# Fitting a nanobody to a copper chaperone

A surface made of β-strands and helices poses two chemical problems at once. Exposed backbone groups need precisely placed hydrogen-bond partners, while nonpolar side chains, scattered among charged ones, need cover of a matching shape. Here that surface belongs to a copper chaperone from Eubacteriales, or possibly one domain of it, and the binder is a 126-residue nanobody. All structures and effects on binding described here come from prediction, with no laboratory test behind them.

Target sequence: MESQLILTVNALTEDCAQTIKNALIRINGVENVIINIENKKIYIEYDDEKINEKLIRETIEDEGYEVK

Starting nanobody: EVQLQASGGGLVQAGGSLRLSCAASGRTSSTSNMAWFRQAPGKEREFVTAIFVRIGITSYTDSVKGRFTISRDNAKNTVYLEMNSLKPEDTAVYYCATLGRGLIINSPSAKDVRYWGQGTQVTVSS

The predicted pose of the binder on its target:
């Protein structure tokens, strides 16, 4: 089933955004990742039968970024 | 596979308006991230605007903000570009495109395009 998630990363820079995007699109079940640096939001569409919000958050945190 | 058919271009005087259409057919599940690019003579294709239908957001390059509006009619699988207050520097071939699944909305480029449509010429005379 398709689910959507919107996350905020306060320290979202262009380099940070590339790192996060690349890490997320590799995850089986992540179908779309859109990052807006200006409002510091990450929009994620995913298959909740394959992955969940907790793993998505952990992936970003493992790259060294704090998710609100 | 996706096919994109752009139309609505033409010649208009500065200050005028045009509405471009881009009809999508084929595997339309791949059309949730759609964009317009343009290419002026002697220049590279450049990003104009995008719509991300399922997440409900839009993005515009700075030079068109407040003048151009992107929208989508999901029932017709068609994306529109309403262009107002046109300037000679808007003269270009306009391309409808689908975007891939990982994007930084602030700097889309031709490398982010999955499928290109054929272009439609917009000419703005002074």
């Amino acid at each position: 089933m398709e689910s959507q998630l919107i996350l905020t990363v306060n320290a979202l820079t262009e380099d940070c955004a590339q790192t996060i995007k690349n890490a997320l699109i590799r995850i089986n079940g992540v179908e779309n990742v859109i990052i807006n640096i200006e409002n510091k939001k990450i929009y994620i569409e995913y298959d909740d039968e394959k992955i969940n919000e907790k793993l998505i958050r952990e992936t970003i945190e493992d790259e060294g970024y704090e998710v609100k | 596979e996706v096919q994109l058919q752009a139309s609505g271009g033409g010649l208009v005087q500065a200050g005028g308006s045009l509405r471009l259409s881009c009809a999508a057919s084929g595997r339309t599940s791949s059309t949730s991230n759609m964009a317009w690019f343009r290419q002026a003579p002697g220049k590279e294709r450049e990003f104009v605007t995008a719509i991300f239908v399922r997440i409900g957001i839009t993005s515009y390059t700075d030079s068109v903000k407040g003048r151009f509006t992107i929208s989508r009619d999901n029932a017709k699988n068609t994306v529109y570009l309403e262009m107002n207050s046109l300037k000679p520097e808007d003269t270009a071939v306009y391309y409808c495109a689908t975007l891939g699944r990982g994007l930084i909305i602030n700097s889309p480029s031709a490398k982010d395009v999955r499928y290109w449509g054929q272009g439609t010429q917009v000419t703005v005379s002074s």

Numbering runs sequentially along each chain and follows no antibody scheme. Edits are always in the binder, and each trial is compared with the current lead, the best design so far.

In the starting model, the binder's CDR3 loop lies along a target strand, pairing backbone to backbone with Val33 and Ile35. Binder Ile104 reaches the target's helical residues Ala17, Gln18 and Ile37. CDR2 covers the sheet around target Ile34 and Tyr43, and its Arg54 forms salt bridges with target Glu2 and Glu45.

## The strand edge and the sheet face

Trial 1 introduces Asn33Pro + Ser107Gln, and predicted affinity decreases relative to the starting design. In CDR1, proline gives up the asparagine's hydrogen bond to target Asn32 and only grazes Ile34, while Gln107 in CDR3 finds no steady partner. Binder Arg54 and Ile55 also lose contacts, which new hydrogen bonds from CDR3 apparently do not offset.

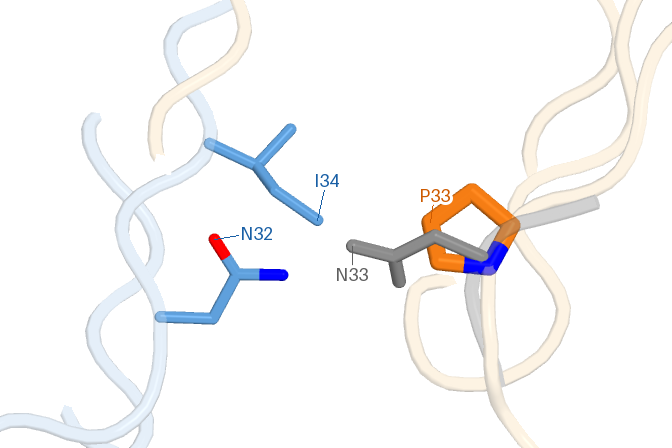
Asn33Pro beside target Asn32 and Ile34, with the old side chain gray, the new one orange and target residues blue. The close-ups each come from a single predicted structure, whose polar contacts are dashed; the text counts only contacts that most of the models share.

If Ile105Phe is made, as in trial 2, binding is expected to be compromised. The backbone still pairs with target Ile35, but the ring packs only on Ile34 and Asn36, whereas isoleucine also packs on Ile35. Binder residues 104 and 106 lose packing too, suggesting that the ring disturbs the seating of the loop.

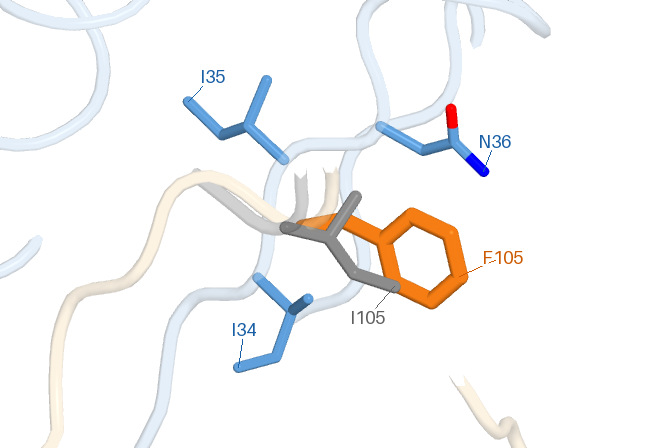
Ile105Phe with target Ile34, Ile35 and Asn36.

The Phe52Leu + Ile55Val + Leu103Val variant of trial 3 is predicted to bind worse. Every edit shrinks a hydrophobic side chain. Leu52 still reaches target Ile34, but Val55 loses target Glu45 and Val103 loses Ile34. Thinner cover of the sheet may outweigh a new salt bridge between binder Asp112 and target Lys21.

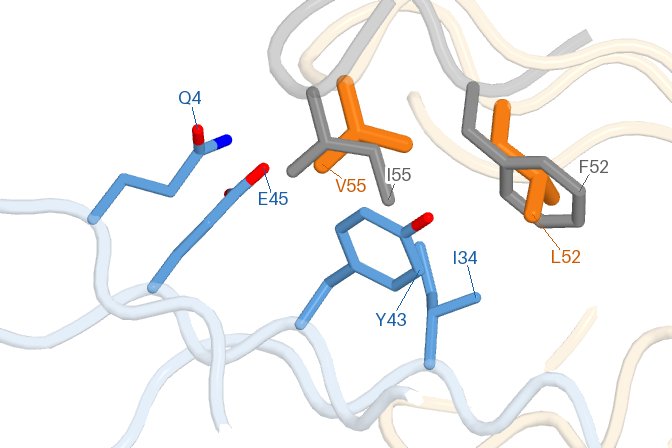
Ile55Val and Phe52Leu with target Gln4, Ile34, Tyr43 and Glu45.

Trial 4 tests Phe52Val + Ile55Val + Ile105Ser, and the predicted verdict is a large loss. The model cannot place the binder reliably, so there are no new contacts to read. All three original residues pack on target Ile34, and shrinking them together plausibly removes too much nonpolar surface.

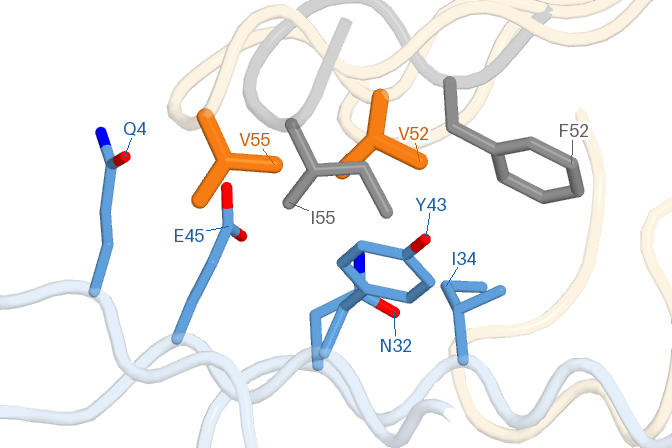
Ile55Val and Phe52Val with target Gln4, Asn32, Ile34, Tyr43 and Glu45.

## Between strand and helix

With Thr28Ile + Arg54Ser + Gly102Asn in trial 5, predicted affinity increases. Gly102 only brushes the target, whereas Asn102 packs on target Ile25, hydrogen-bonds through its side chain to the Val33 backbone, and uses its own backbone to bond with Lys21 and Asn32. Position 28 makes no steady contact, and Ser54 gives up the arginine's salt bridges, although binder Lys65 gains one with target Glu38. Asn102 is an attractive explanation, but the trial does not isolate it. This variant becomes the current lead.

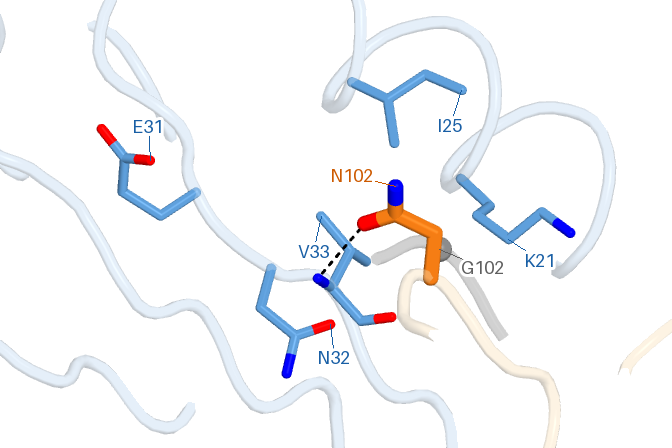
Gly102Asn among target Lys21, Ile25, Glu31, Asn32 and Val33.

Trial 6 makes Asn33Asp + Ile55Phe + Asn102Tyr, and predicted affinity falls far below that of the current lead. Phe55 spreads across the target sheet from Gln4 to Glu45, and Tyr102 packs broadly but loses the hydrogen bond to target Lys21. Asp33 places a charge at the margin of the interface, near target Asn32 and Ile34. Any of these could be costly, and more contact evidently need not mean a better fit.

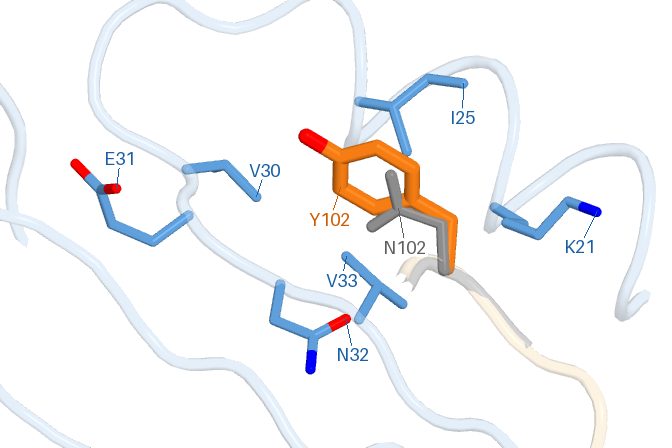
Asn102Tyr among target Lys21, Ile25, Val30, Glu31, Asn32 and Val33.

Making Pro108Ile in trial 7 is expected to improve binding. Neither residue at this CDR3 position touches the target steadily, but binder Ile105 regains packing on target Ile34. Removing proline's backbone constraint may let the loop settle more comfortably. The edit joins the current lead.

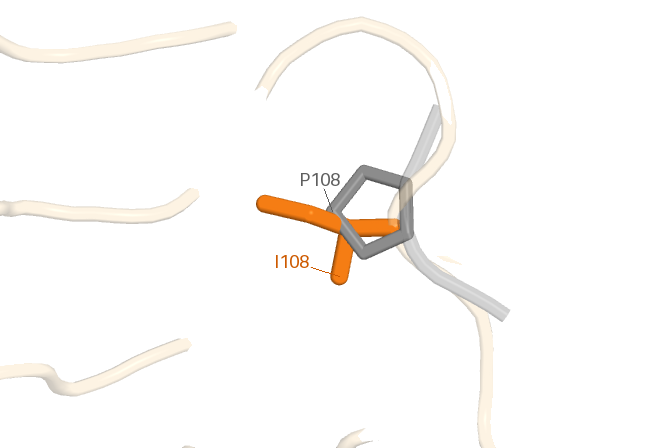
Pro108Ile, with no target residue near enough to be drawn.

## CDR3 and the neighboring CDR2 patch

The Leu103Trp + Asn106Thr variant of trial 8 is predicted to bind far worse, and no dependable complex emerges. Leu103 pairs with the target strand, and Asn106 hydrogen-bonds to the backbone of target Ile37. A bulky indole might crowd the pairing, or the shorter threonine might miss that backbone.

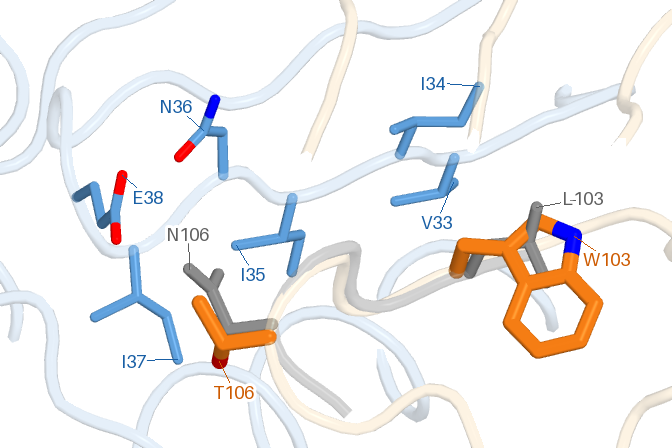
Leu103Trp and Asn106Thr along target residues Val33 to Glu38.

Trial 9 tests Ile55Arg, and the predicted verdict is a loss. Arginine keeps target Tyr43 and reaches Gln4 and Ile6, but leaves Ile34 and forms no salt bridge. Binder Leu103 picks up target Ile34 as Ile105 loses it. An unpaired charge seems a poor exchange for compact hydrophobic packing here.

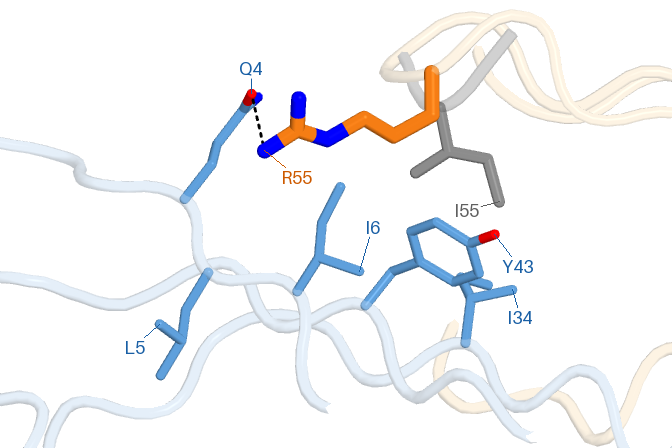
Ile55Arg with target Gln4, Leu5, Ile6, Ile34 and Tyr43.

With Phe52Tyr + Ser54Met + Ile104Tyr in trial 10, predicted affinity decreases sharply. Tyr52 still only grazes target Ile34, and Met54 packs on target Glu45. Tyr104 hydrogen-bonds to target Gln18 and packs on Ala17, Lys21 and Ile35, but loses Ile37. That shift may matter more than the extra hydrogen bonds binder Asn106 acquires, though the edits cannot be separated.

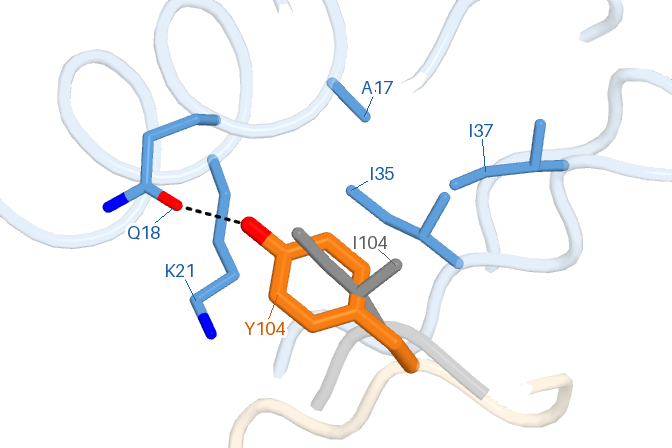
Ile104Tyr among target Ala17, Gln18, Lys21, Ile35 and Ile37.

Trial 11 combines Ile104Val + Ile105Tyr + Asn106Ile, and predicted affinity drops far below that of the current lead. Val104 keeps the isoleucine's partners and adds others, and Tyr105 gains hydrogen bonds to target Asn36 and Ile37. However, Ile106 has no polar group to offer the target Ile37 backbone, and binder Asn102 loses its bond to target Lys21. These polar losses may contribute, but the contacts do not fully explain so large a fall.

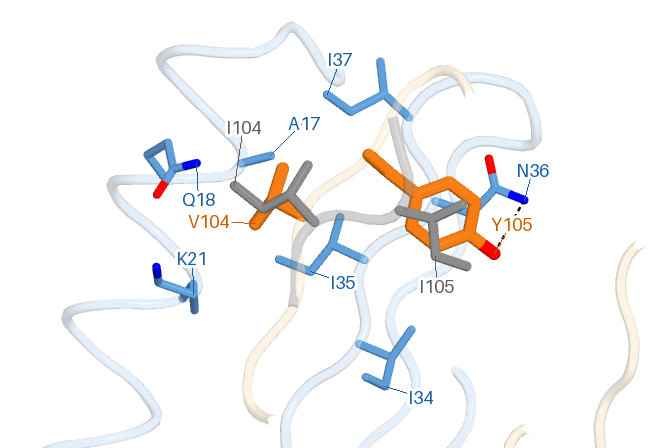
Ile104Val and Ile105Tyr with target Ala17, Gln18, Lys21 and Ile34 to Ile37.

If Arg101Met is made, as in trial 12, binding is expected to stay about the same. Methionine loses the hydrogen bond to the backbone of target Glu31 but still packs on Asn32. The long aliphatic stem therefore seems to suffice without the charge. The current lead retains arginine.

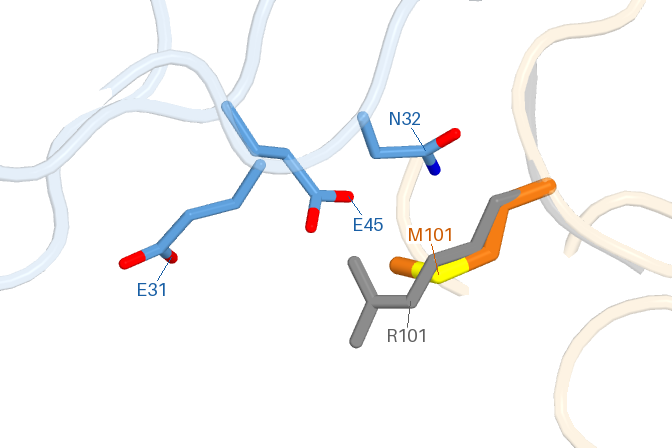
Arg101Met near target Glu31, Asn32 and Glu45.

## The helical pocket and its rim

The Ile104Leu variant of trial 13 is predicted to bind worse. Leucine keeps target Ala17 but trades Gln18 and Ile37 for Lys21 and Ile35. Because these isomers are similar in size and hydrophobicity, the result points to shape: isoleucine, branched nearer the backbone, appears to fit this pocket better.

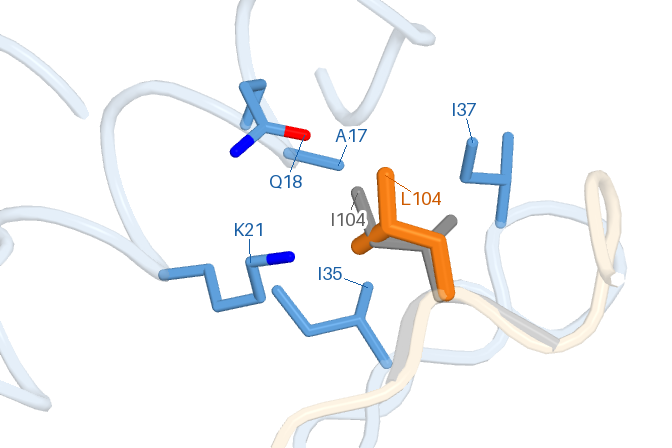
Ile104Leu among target Ala17, Gln18, Lys21, Ile35 and Ile37.

Trial 14 tests Asn106Ile + Ser107Glu, and the predicted verdict is a loss. Ile106 packs on target Glu14 and Ile37 but forfeits the hydrogen bond to the Ile37 backbone. Glu107 brings a negative charge close to target Glu14. The missing bond and the repulsion are both plausible costs.

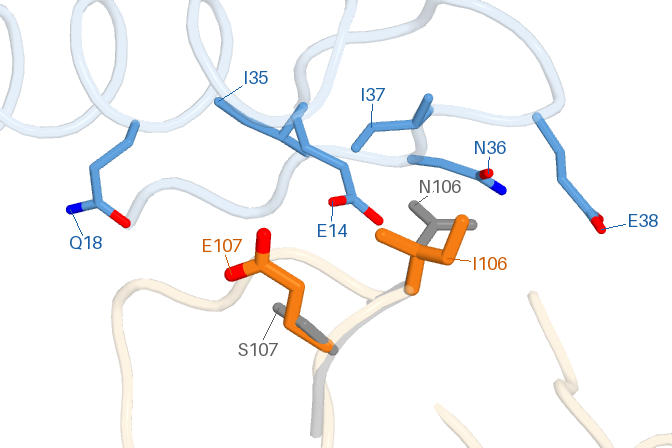
Asn106Ile and Ser107Glu with target Glu14, Gln18 and Ile35 to Glu38.

With Phe52Arg + Asn106Gly in trial 15, predicted affinity decreases steeply, and the binder's placement becomes uncertain. Glycine removes the side chain that holds target Ile37 and may loosen the loop, while arginine puts a charge at a position bordering hydrophobic target Ile34. Either could be responsible.

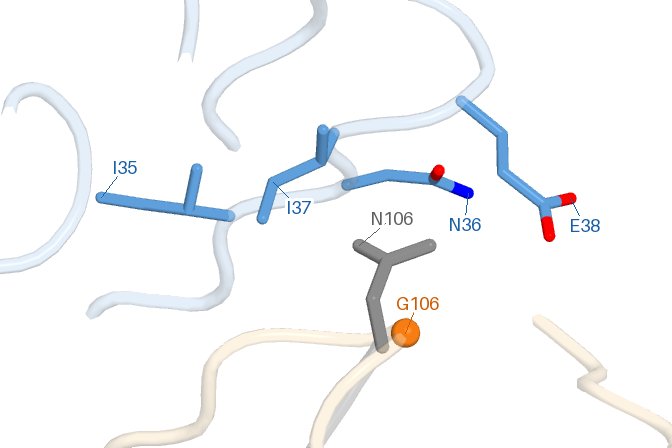
Asn106Gly beside target Ile35, Asn36, Ile37 and Glu38.

Trial 16 returns to Asn33Pro + Ser107Gln, and predicted affinity increases relative to the current lead. Pro33 has no steady contact, and the uncharged Gln107 only brushes target Glu14, Gln18 and Ile37, so contacts explain little of the gain. The contrast with trial 1 may reflect the background: binder Asn33 has already lost its hydrogen bond to target Asn32, and position 107 now neighbors isoleucine in place of proline. Both edits are carried forward.

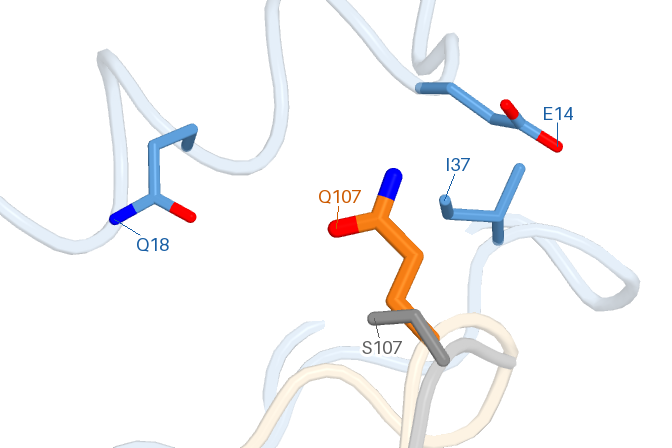
Ser107Gln near target Glu14, Gln18 and Ile37.

## Side chains across the site

Making Leu103Tyr in trial 17 is expected to compromise binding. Strand pairing survives and the ring packs on target Ile34, but binder Ile55 loses that residue, and binder Asn102 and Ile104 both lose target Lys21. The ring appears to gain its contact at its neighbors' expense.

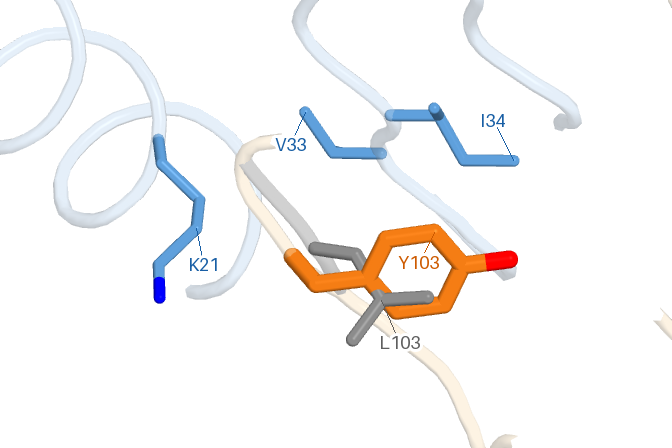
Leu103Tyr with target Lys21, Val33 and Ile34.

The Phe52Trp + Asn106Tyr variant of trial 18 is predicted to bind far worse. Trp52 packs on target Ile34, and Tyr106 on target Glu14 and Ile37, but the hydrogen bond to the Ile37 backbone disappears. As with Ile106, added packing does not seem to replace that bond, although the tryptophan may carry its own cost.

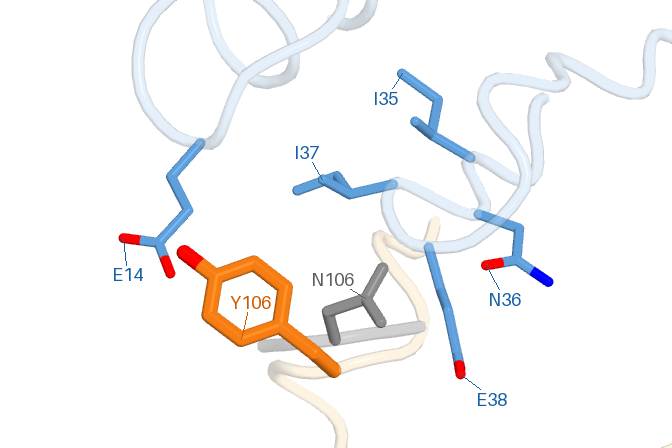
Asn106Tyr with target Glu14 and Ile35 to Glu38.

Trial 19 tests Phe52Tyr + Ile57Met + Ile104Tyr, and the predicted verdict is a large loss. Met57 packs on target Tyr43, but Tyr52 has no steady contact, Tyr104 again misses target Ile37, and binder Ile105 loses target Ile34. New hydrogen bonds elsewhere do not rescue the design. Trial 10 shares both tyrosines, which casts suspicion on them without distinguishing between the two.

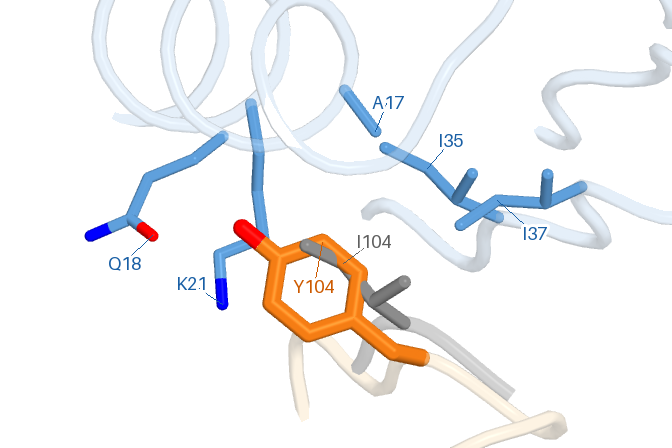
Ile104Tyr with target Ala17, Gln18, Lys21, Ile35 and Ile37.

## What the target asks of a binder

The best design is that of trial 16, carrying Thr28Ile + Asn33Pro + Arg54Ser + Gly102Asn + Ser107Gln + Pro108Ile. It is predicted to bind far better than the starting nanobody, and its interface is modeled with confidence.

Final nanobody: EVQLQASGGGLVQAGGSLRLSCAASGRISSTSPMAWFRQAPGKEREFVTAIFVSIGITSYTDSVKGRFTISRDNAKNTVYLEMNSLKPEDTAVYYCATLGRNLIINQISAKDVRYWGQGTQVTVSS

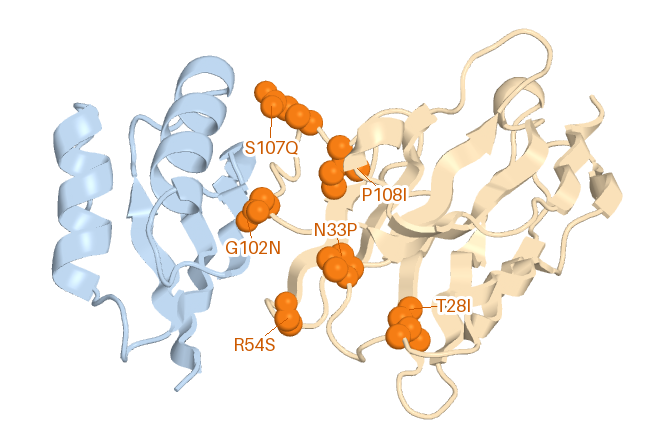
The whole final complex, with the target pale blue, the binder pale orange and side chains that differ from the start as orange spheres.

The predictions favor a CDR3 that pairs with the target backbone at Val33 and Ile35, using medium-sized aliphatic residues: Leu103 and Ile105 along the strand, and Ile104 against target Ala17, Gln18, Lys21 and Ile37. Binder Ile55 adds compact cover over target Ile34 and Tyr43. Small amides flank this core, with Asn102 bonding to the backbone of target Val33 and Asn106 to that of Ile37, although neither is tested alone.

Position 101 accepts a long side chain with or without charge, and the salt bridges of Arg54 appear dispensable. Beyond the main contacts, the predictions prefer isoleucine to proline at 108 and, in that background, Pro33 together with Gln107.

They disfavor aromatic rings at 103 and 105, leucine at 104 and arginine at 55. Evidence from combined edits also argues against replacing Phe52 or Asn106, placing tyrosine at 102 or 104, shrinking several side chains around target Ile34, and putting an acid beside target Glu14. Overall, the predictions favor close fit and satisfied backbone groups over added bulk.